# A minibinder for an archaeal PEP-utilising enzyme mobile domain

The starting design is a 94-residue helical minibinder that rests its first and fourth helices on the target, an archaeal PEP-utilising enzyme mobile domain-containing protein. All structures and binding outcomes here are computational estimates, and none has been measured.

Target sequence: MKANKIIQSGMCVCPGTARGFIRFFRQNERYGKEDIVVMESWLTQQVMAAKGAGALLSKTGGLTSHASIIARELQIPAIVSVDIQSLEKSQEVIVEAEEEQITIL

Starting design: SEEERREVRRRSPIALRILAFYVEDLIEMTGDEEIRERYRREYEELREFLERELPKARTDRDLRRVFEEMGERFAGGLVGKPLAEQMIRVFFDN

Predicted structure:
């Protein structure tokens, strides 16, 4: 039996639970519920562009930033200030934003 | 329908906040004061446009049309067209 890796990191901007696959943010791409989008910058434009994603994980950001306000307004589950170094493209994860927890499956 | 009018009313203030925050992020990221002033000037024009047109929208189609018109009228600027495209995606695409 193999234990899942759990990352306890970041601050919840918008609650929600999502299961999906890690994708790193790229401009001009479209995202769906199966995407867990990882961002290095936490900007209003990026949050808007990633609407439709199951959840957002950002290396930077704070609870009161412009992007955080917009994420809440658009009801997109999100965690900011996440240690993203151990996240890799195409990993299947469960994001539990209120718990500030990412489970790598 | 009444549900549709309620949703349009909810989205109008969100659209105005998006405009303000989108432009403020752009201003903070540029070091060129002349470009910052162009952003501020276009923001004021876009804000006036949305404040005038959003209250007229009563349906999803009306709201989409406001953003389409925003993109067309401000196609020559730095903000209006790309932001209009993103607003349409945010509110009407999945």
């Amino acid at each position: 039996m193999k234990a899942n890796k759990i990352i306890q990191s970041g601050m919840c901007v918008c609650p929600g639970t999502a299961r999906g696959f890690i994708r790193f943010f790229r401009q001009n791409e479209r995202y769906g519920k199966e995407d867990i989008v990882v961002m290095e910058s936490w900007l209003t434009q990026q949050v808007m562009a990633a609407k439709g994603a199951g959840a957002l994980l950002s290396k930077t950001g704070g609870l009161t930033s412009h992007a955080s306000i917009i994420a809440r307004e658009l009801q997109i589950p999100a965690i900011v200030s996440v240690d993203i170094q151990s996240l890799e493209k195409s990993q299947e994860v469960i994001v539990e934003a209120e718990e500030e927890q990412i489970t790598i499956l | 329908s009444e549900e549709e009018r309620r949703e349009v009313r909810r989205r109008s203030p969100i659209a105005l906040r998006i405009l303000a925050f989108y432009v403020e992020d752009l201003i903070e990221m540029t070091g060129d004061e002349e470009i910052r002033e162009r952003y501020r000037r276009e923001y004021e024009e876009l804000r006036e446009f949305l404040e005038r047109e959003l209250p007229k929208a009563r349906t999803d189609r009306d709201l989409r049309r406001v953003f389409e018109e925003m993109g067309e009228r401000f196609a020559g600027g730095l903000v209006g067209k790309p932001l209009a495209e993103q607003m349409i995606r945010v509110f009407f695409d999945n």

On binder helix 1, Ile14 and Arg17 meet target Glu73, the arginine through a salt bridge. Binder Phe21 lies against target Thr44, His66, Ile69 and Ile70, while binder Glu24 and Asp25 hydrogen-bond to His66, and Asp25 also to Thr44. Target Met48 is covered by binder Ile18 and by Leu83 and Val90 of helix 4. Binder Arg89 and Asp93 flank target Arg30.

## Helix 1 along His66 and Glu73

The variant carrying arginine 17 to alanine and glutamate 24 to tyrosine, modelled with the target, is seemingly a much weaker binder than the start. Alanine cannot reach target Glu73, and the tyrosine touches target His66 without the former hydrogen bond. Binder Ile14 and Asp25 also let go of Glu73 and His66, respectively. Either mutation could be responsible.

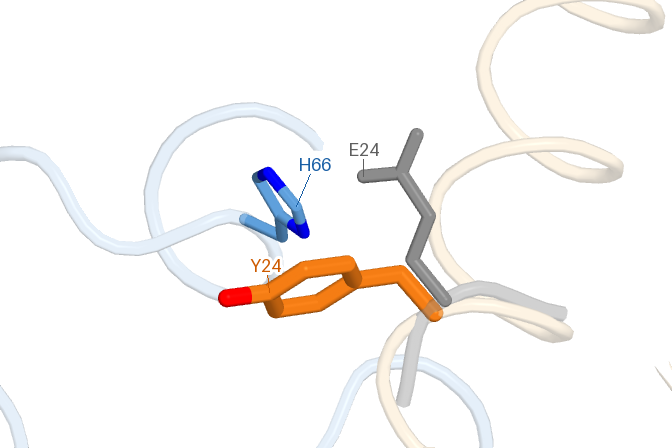
Glutamate 24 to tyrosine beside target His66, with the old side chain gray, the new one orange and target residues blue. Throughout, dashed lines are the polar contacts of just the one model drawn; the discussion ignores those that don't recur across predictions.

For phenylalanine 21 to alanine with methionine 29 to glutamate, the predicted effect on binding is unfavorable. Ala21 loses the ring's contact with target Ile69, and binder Glu24 and Asp25 stop hydrogen-bonding to His66. The new glutamate still touches target Leu43. Lost bulk is a plausible cause, though a charge beside a leucine may also cost something.

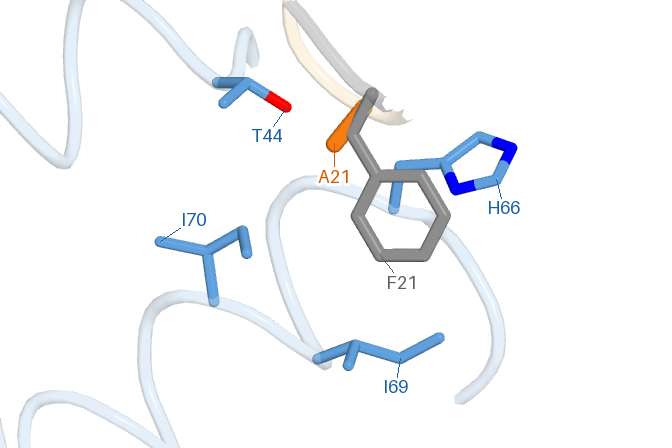
Phenylalanine 21 to alanine, with target Thr44, His66, Ile69 and Ile70.

Arginine 17 to histidine and lysine in place of arginine 58 are predicted to leave binding about as it is. His17 trades the salt bridge for a hydrogen bond and packing with target Glu73, apparently an adequate substitute. Position 58, in a binder loop, has no lasting contact either way. The starting design remains the best so far.

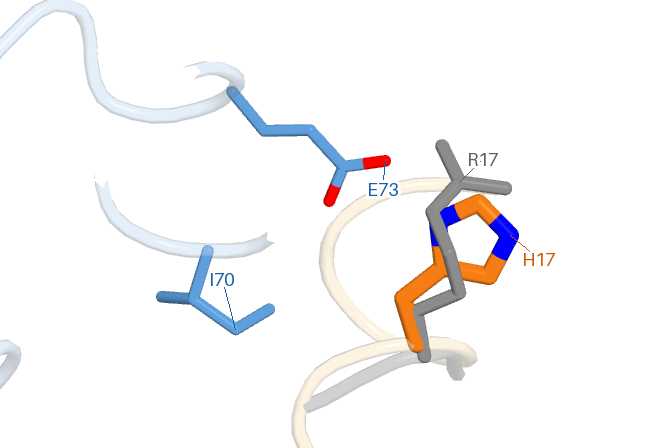
Arginine 17 to histidine, with target Ile70 and Glu73.

## Met48 and the surrounding rim

According to the structural model, leucine 83 to glutamate with aspartate 93 to glutamine greatly decreases binding. The variant has no reliable placement, so its contacts are unknown. The mutations put a charge where leucine covered target Met48 and remove the salt-bridge partner of target Arg30, and either could hurt.

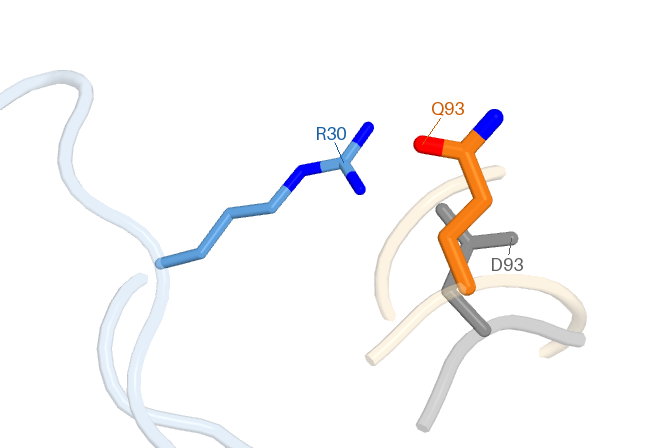
Aspartate 93 to glutamine, with target Arg30.

Assuming the binder acquires arginine 17 to tyrosine, the complex is expected to be far less stable. Tyr17 makes no steady contact with the target, and a new touch between binder Gln86 and target Met48 does not compensate. This lone mutation suggests that position 17 needs to engage Glu73, as arginine and histidine do.

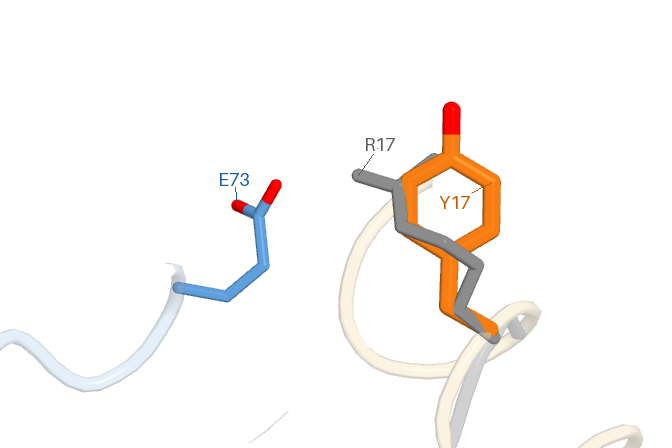
Arginine 17 to tyrosine, with target Glu73.

The isoleucine 18 to methionine variant appears in the model to be a stronger binder. Met18 keeps the contact with target Met48 and extends to Leu74, although binder Ile14 leaves Glu73. A longer, flexible nonpolar side chain probably fits this hydrophobic patch better. This becomes the best design so far.

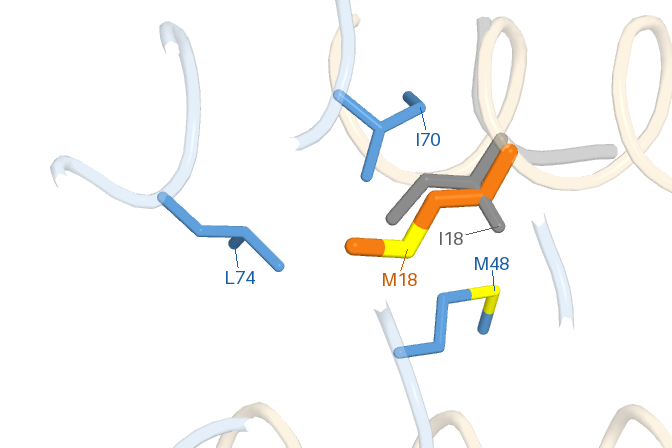
Isoleucine 18 to methionine, with target Met48, Ile70 and Leu74.

Glutamate 24 to leucine, glycine 76 to aspartate and glutamine 86 to leucine together have a favorable predicted effect on binding. Leu86 exchanges a hydrogen bond to the backbone of target Gln45 for packing against Gln45, Met48 and Ala49. Leu24 rests on target His66 without a hydrogen bond, and Asp76, in a loop, makes no stable contact. Binder Arg89 gains hydrogen bonds to the backbone of target Glu29 and Ala49. Wider nonpolar coverage may explain the gain, but no mutation is isolated, and all three are carried forward.

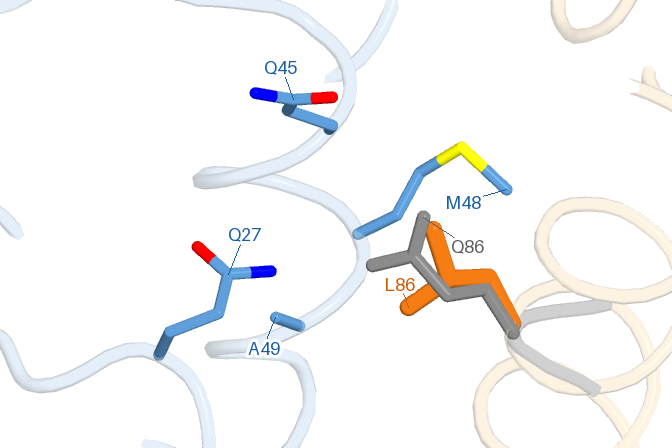
Glutamine 86 to leucine, with target Gln27, Gln45, Met48 and Ala49.

Isoleucine 14 to histidine and arginine 89 to leucine in the binder are predicted to weaken binding sharply relative to the best design so far. His14 adds a hydrogen bond to target Glu73. Leu89, however, gives up the arginine's backbone hydrogen bonds and its packing on target Arg30 and Ala49, and only grazes Lys51. Binder Met18 also loses Leu74. These losses may outweigh the new bond.

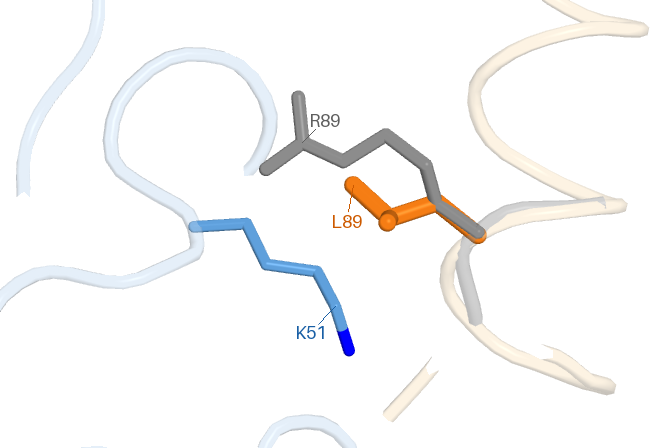
Arginine 89 to leucine near target Lys51, with the old binder laid onto the new pose.

In the structural model, methionine 18 to glutamine greatly decreases binding. No dependable pose emerges. Glutamine is close to methionine in length, so the likely problem is a polar amide in the spot that packed against target Met48 and Leu74.

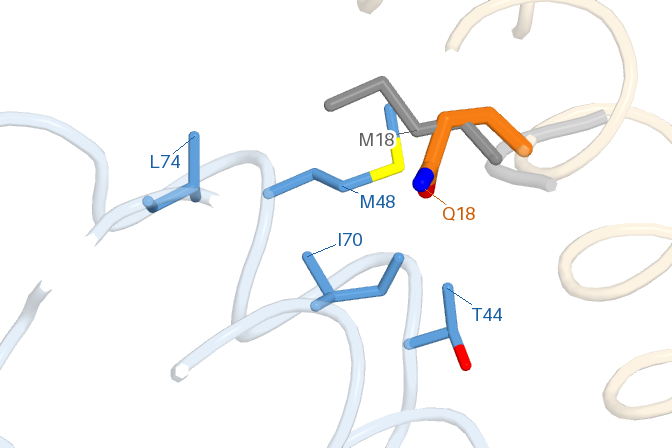
Methionine 18 to glutamine, with target Thr44, Met48, Ile70 and Leu74.

## The Thr44–Ala49 stretch and nearby loops

If the binder acquires aspartate 25 to asparagine and aspartate 93 to glutamine, the modelled complex is much less stable. Its arrangement is uncertain. Asp25 hydrogen-bonded to the side chain and backbone of target Thr44, and Asp93 paired with target Arg30. Both charges disappear at once, so their shares of the loss cannot be separated.

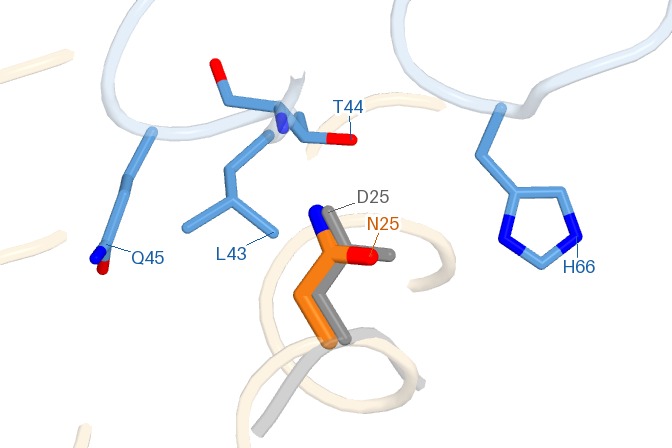
Aspartate 25 to asparagine, laid onto the earlier design's pose, with target Leu43, Thr44, Gln45 and His66.

The variant with arginine 17 to proline, methionine 18 to glutamate and leucine 24 to proline is, by prediction, a far weaker binder. The model cannot place it with confidence. Prolines tend to break helices, and these both fall in helix 1. The variant also removes the salt bridge to target Glu73 and puts a charge at the position facing Met48 and Leu74.

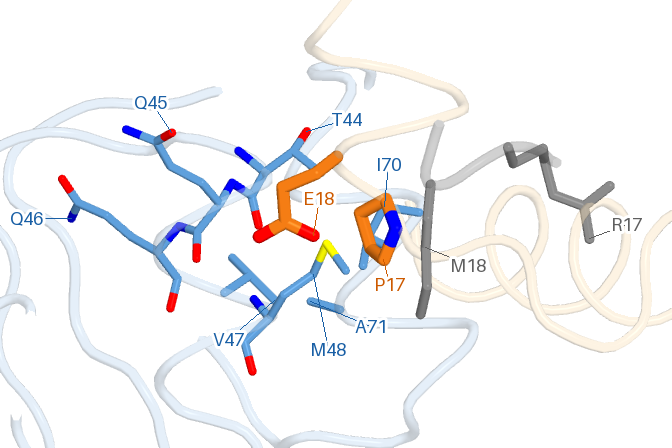
Methionine 18 to glutamate and arginine 17 to proline, laid onto the earlier design's pose, with target Thr44 through Met48, Ile70 and Ala71.

For tyrosine 22 to isoleucine, the computed effect on binding is unfavorable. Where the tyrosine lay against target Gln45, isoleucine also touches Thr44 and Met48. Binder Met18 gains Ile70, but binder Leu83 loses Met48. That last change may matter, though the contacts do not clearly explain the result.

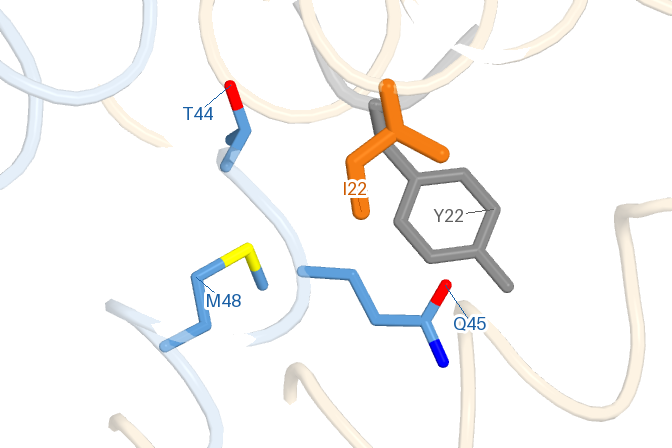
Tyrosine 22 to isoleucine, with target Thr44, Gln45 and Met48.

Glycine 31 to aspartate and arginine 89 to phenylalanine are predicted to strengthen binding. Phe89 gives up the backbone hydrogen bonds but keeps the packing on target Arg30 and Ala49, without holding a positive charge beside Arg30. Binder Asn94 now touches target Lys51, while Asp93 loses its salt bridge. Asp31, in a loop, has no steady contact. Relief of charge repulsion is a reasonable but untested explanation, and both mutations enter the best design so far.

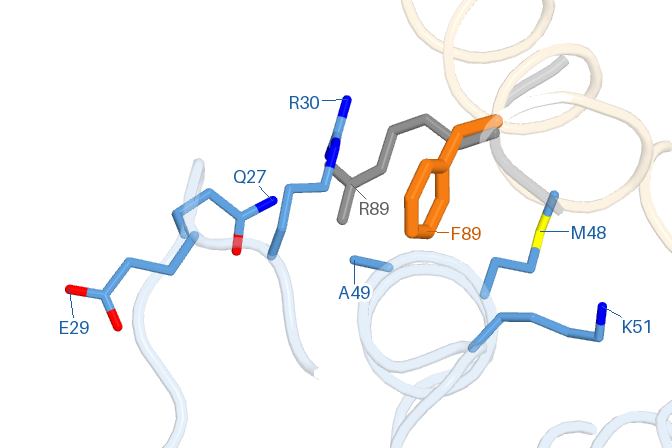
Arginine 89 to phenylalanine, with target Gln27, Glu29, Arg30, Met48, Ala49 and Lys51.

## Both helices and the binder's C-terminus

According to the model, methionine 18 to glutamine with asparagine 94 to glutamine decreases binding heavily. There is no trustworthy pose to inspect. The terminal Asn94 hydrogen-bonded to target Lys51, but the polar replacement facing Met48 and Leu74 could suffice as the cause, given its earlier effect alone.

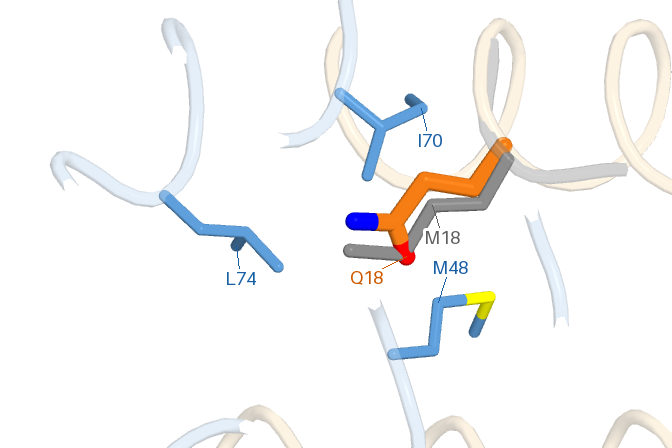
Methionine 18 to glutamine, laid onto the earlier design's pose, with target Met48, Ile70 and Leu74.

Given arginine 17 to isoleucine, aspartate 25 to asparagine and methionine 87 to alanine, the complex is expected to be far less stable. The variant finds no convincing position on the target. Binder Met87, on helix 4, only brushed Met48, so suspicion falls more on Arg17's link to Glu73 and Asp25's bonds to Thr44 and His66.

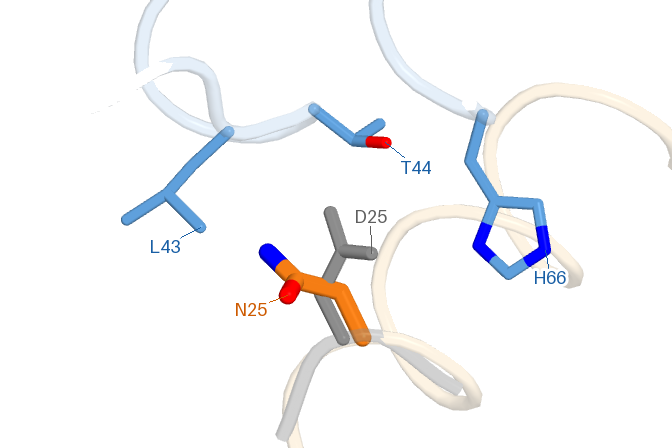
Aspartate 25 to asparagine, laid onto the earlier design's pose, with target Leu43, Thr44 and His66.

The variant combining arginine 17 to valine, aspartate 25 to glutamate and glutamate 28 to leucine, as modelled, seems a much weaker binder. Its pose is also unresolved. Valine cannot bond to target Glu73, and Glu25 keeps the charge but may be too long for the site at Thr44. Binder Glu28 had only marginal contact with target His66. The individual effects are unknown.

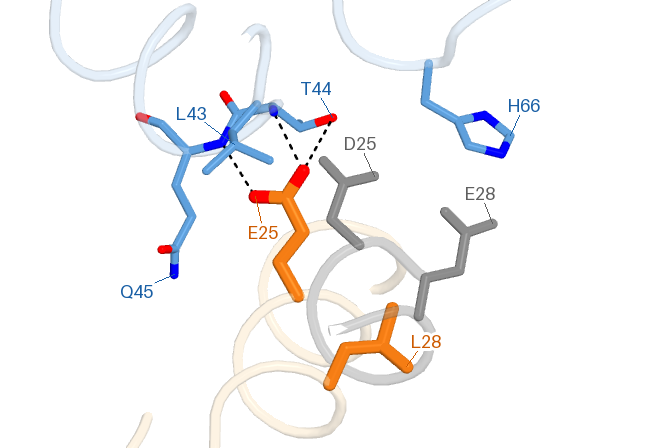
Aspartate 25 to glutamate and glutamate 28 to leucine, with target Leu43, Thr44, Gln45 and His66.

Isoleucine 14 to leucine with phenylalanine 21 to tyrosine has a roughly neutral predicted effect on binding. Leu14 still touches target Glu73, and Tyr21 meets the same target residues as the phenylalanine, although binder Asn94 loses Lys51. Both positions appear to tolerate close relatives, but neither mutation is kept.

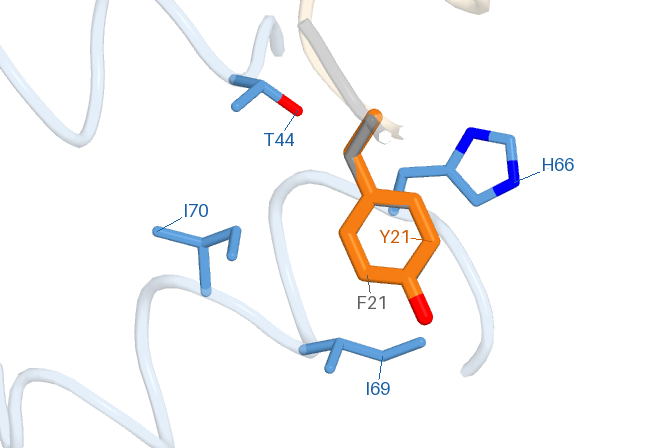
Phenylalanine 21 to tyrosine, with target Thr44, His66, Ile69 and Ile70.

Leucine 86 to valine in the binder is predicted to weaken binding greatly. The shorter side chain keeps target Met48 and Ala49 but misses Gln45, and binder Leu83 comes away from Met48. Reach and shape therefore seem to matter here as well as hydrophobicity.

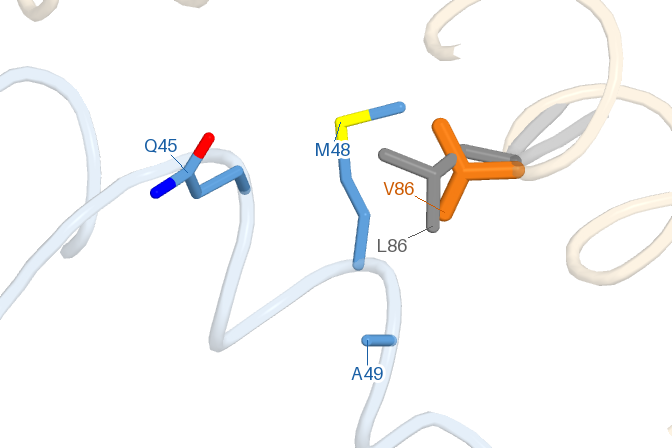
Leucine 86 to valine, with target Gln45, Met48 and Ala49.

## What the target wants from a binder

The best design overall carries Met18, Leu24, Asp31, Asp76, Leu86 and Phe89. It is predicted to bind far better than the start, with a confidently modelled interface.

Final design: SEEERREVRRRSPIALRMLAFYVLDLIEMTDDEEIRERYRREYEELREFLERELPKARTDRDLRRVFEEMGERFADGLVGKPLAELMIFVFFDN

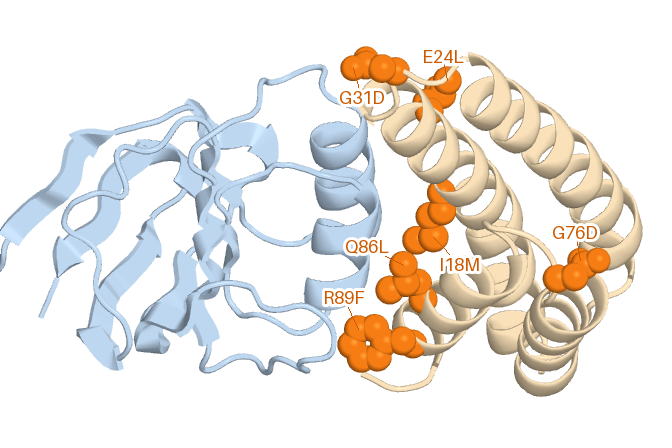
The whole final complex, with the target pale blue, the binder pale orange and side chains that differ from the start as orange spheres.

The predictions favor nonpolar cover around target Met48, supplied by binder Met18, Leu83, Leu86 and Val90. The clearest evidence is for methionine over isoleucine or glutamine at 18, and leucine over valine at 86. They also favor an aromatic ring at 21 against target Ile69 and Ile70, and tyrosine over isoleucine at 22. Beside target Arg30, phenylalanine at binder position 89 is preferred, though it is only tested with a second mutation.

Among the polar contacts, the predictions favor arginine or histidine at binder position 17 to engage target Glu73. Aspartate at 25, bonding to target Thr44 and His66, looks worth keeping, although it is never changed alone. The things to avoid are polar or charged groups at binder positions 18 and 83, smaller side chains at 21 and 86, losing the link to Glu73, and prolines in helix 1.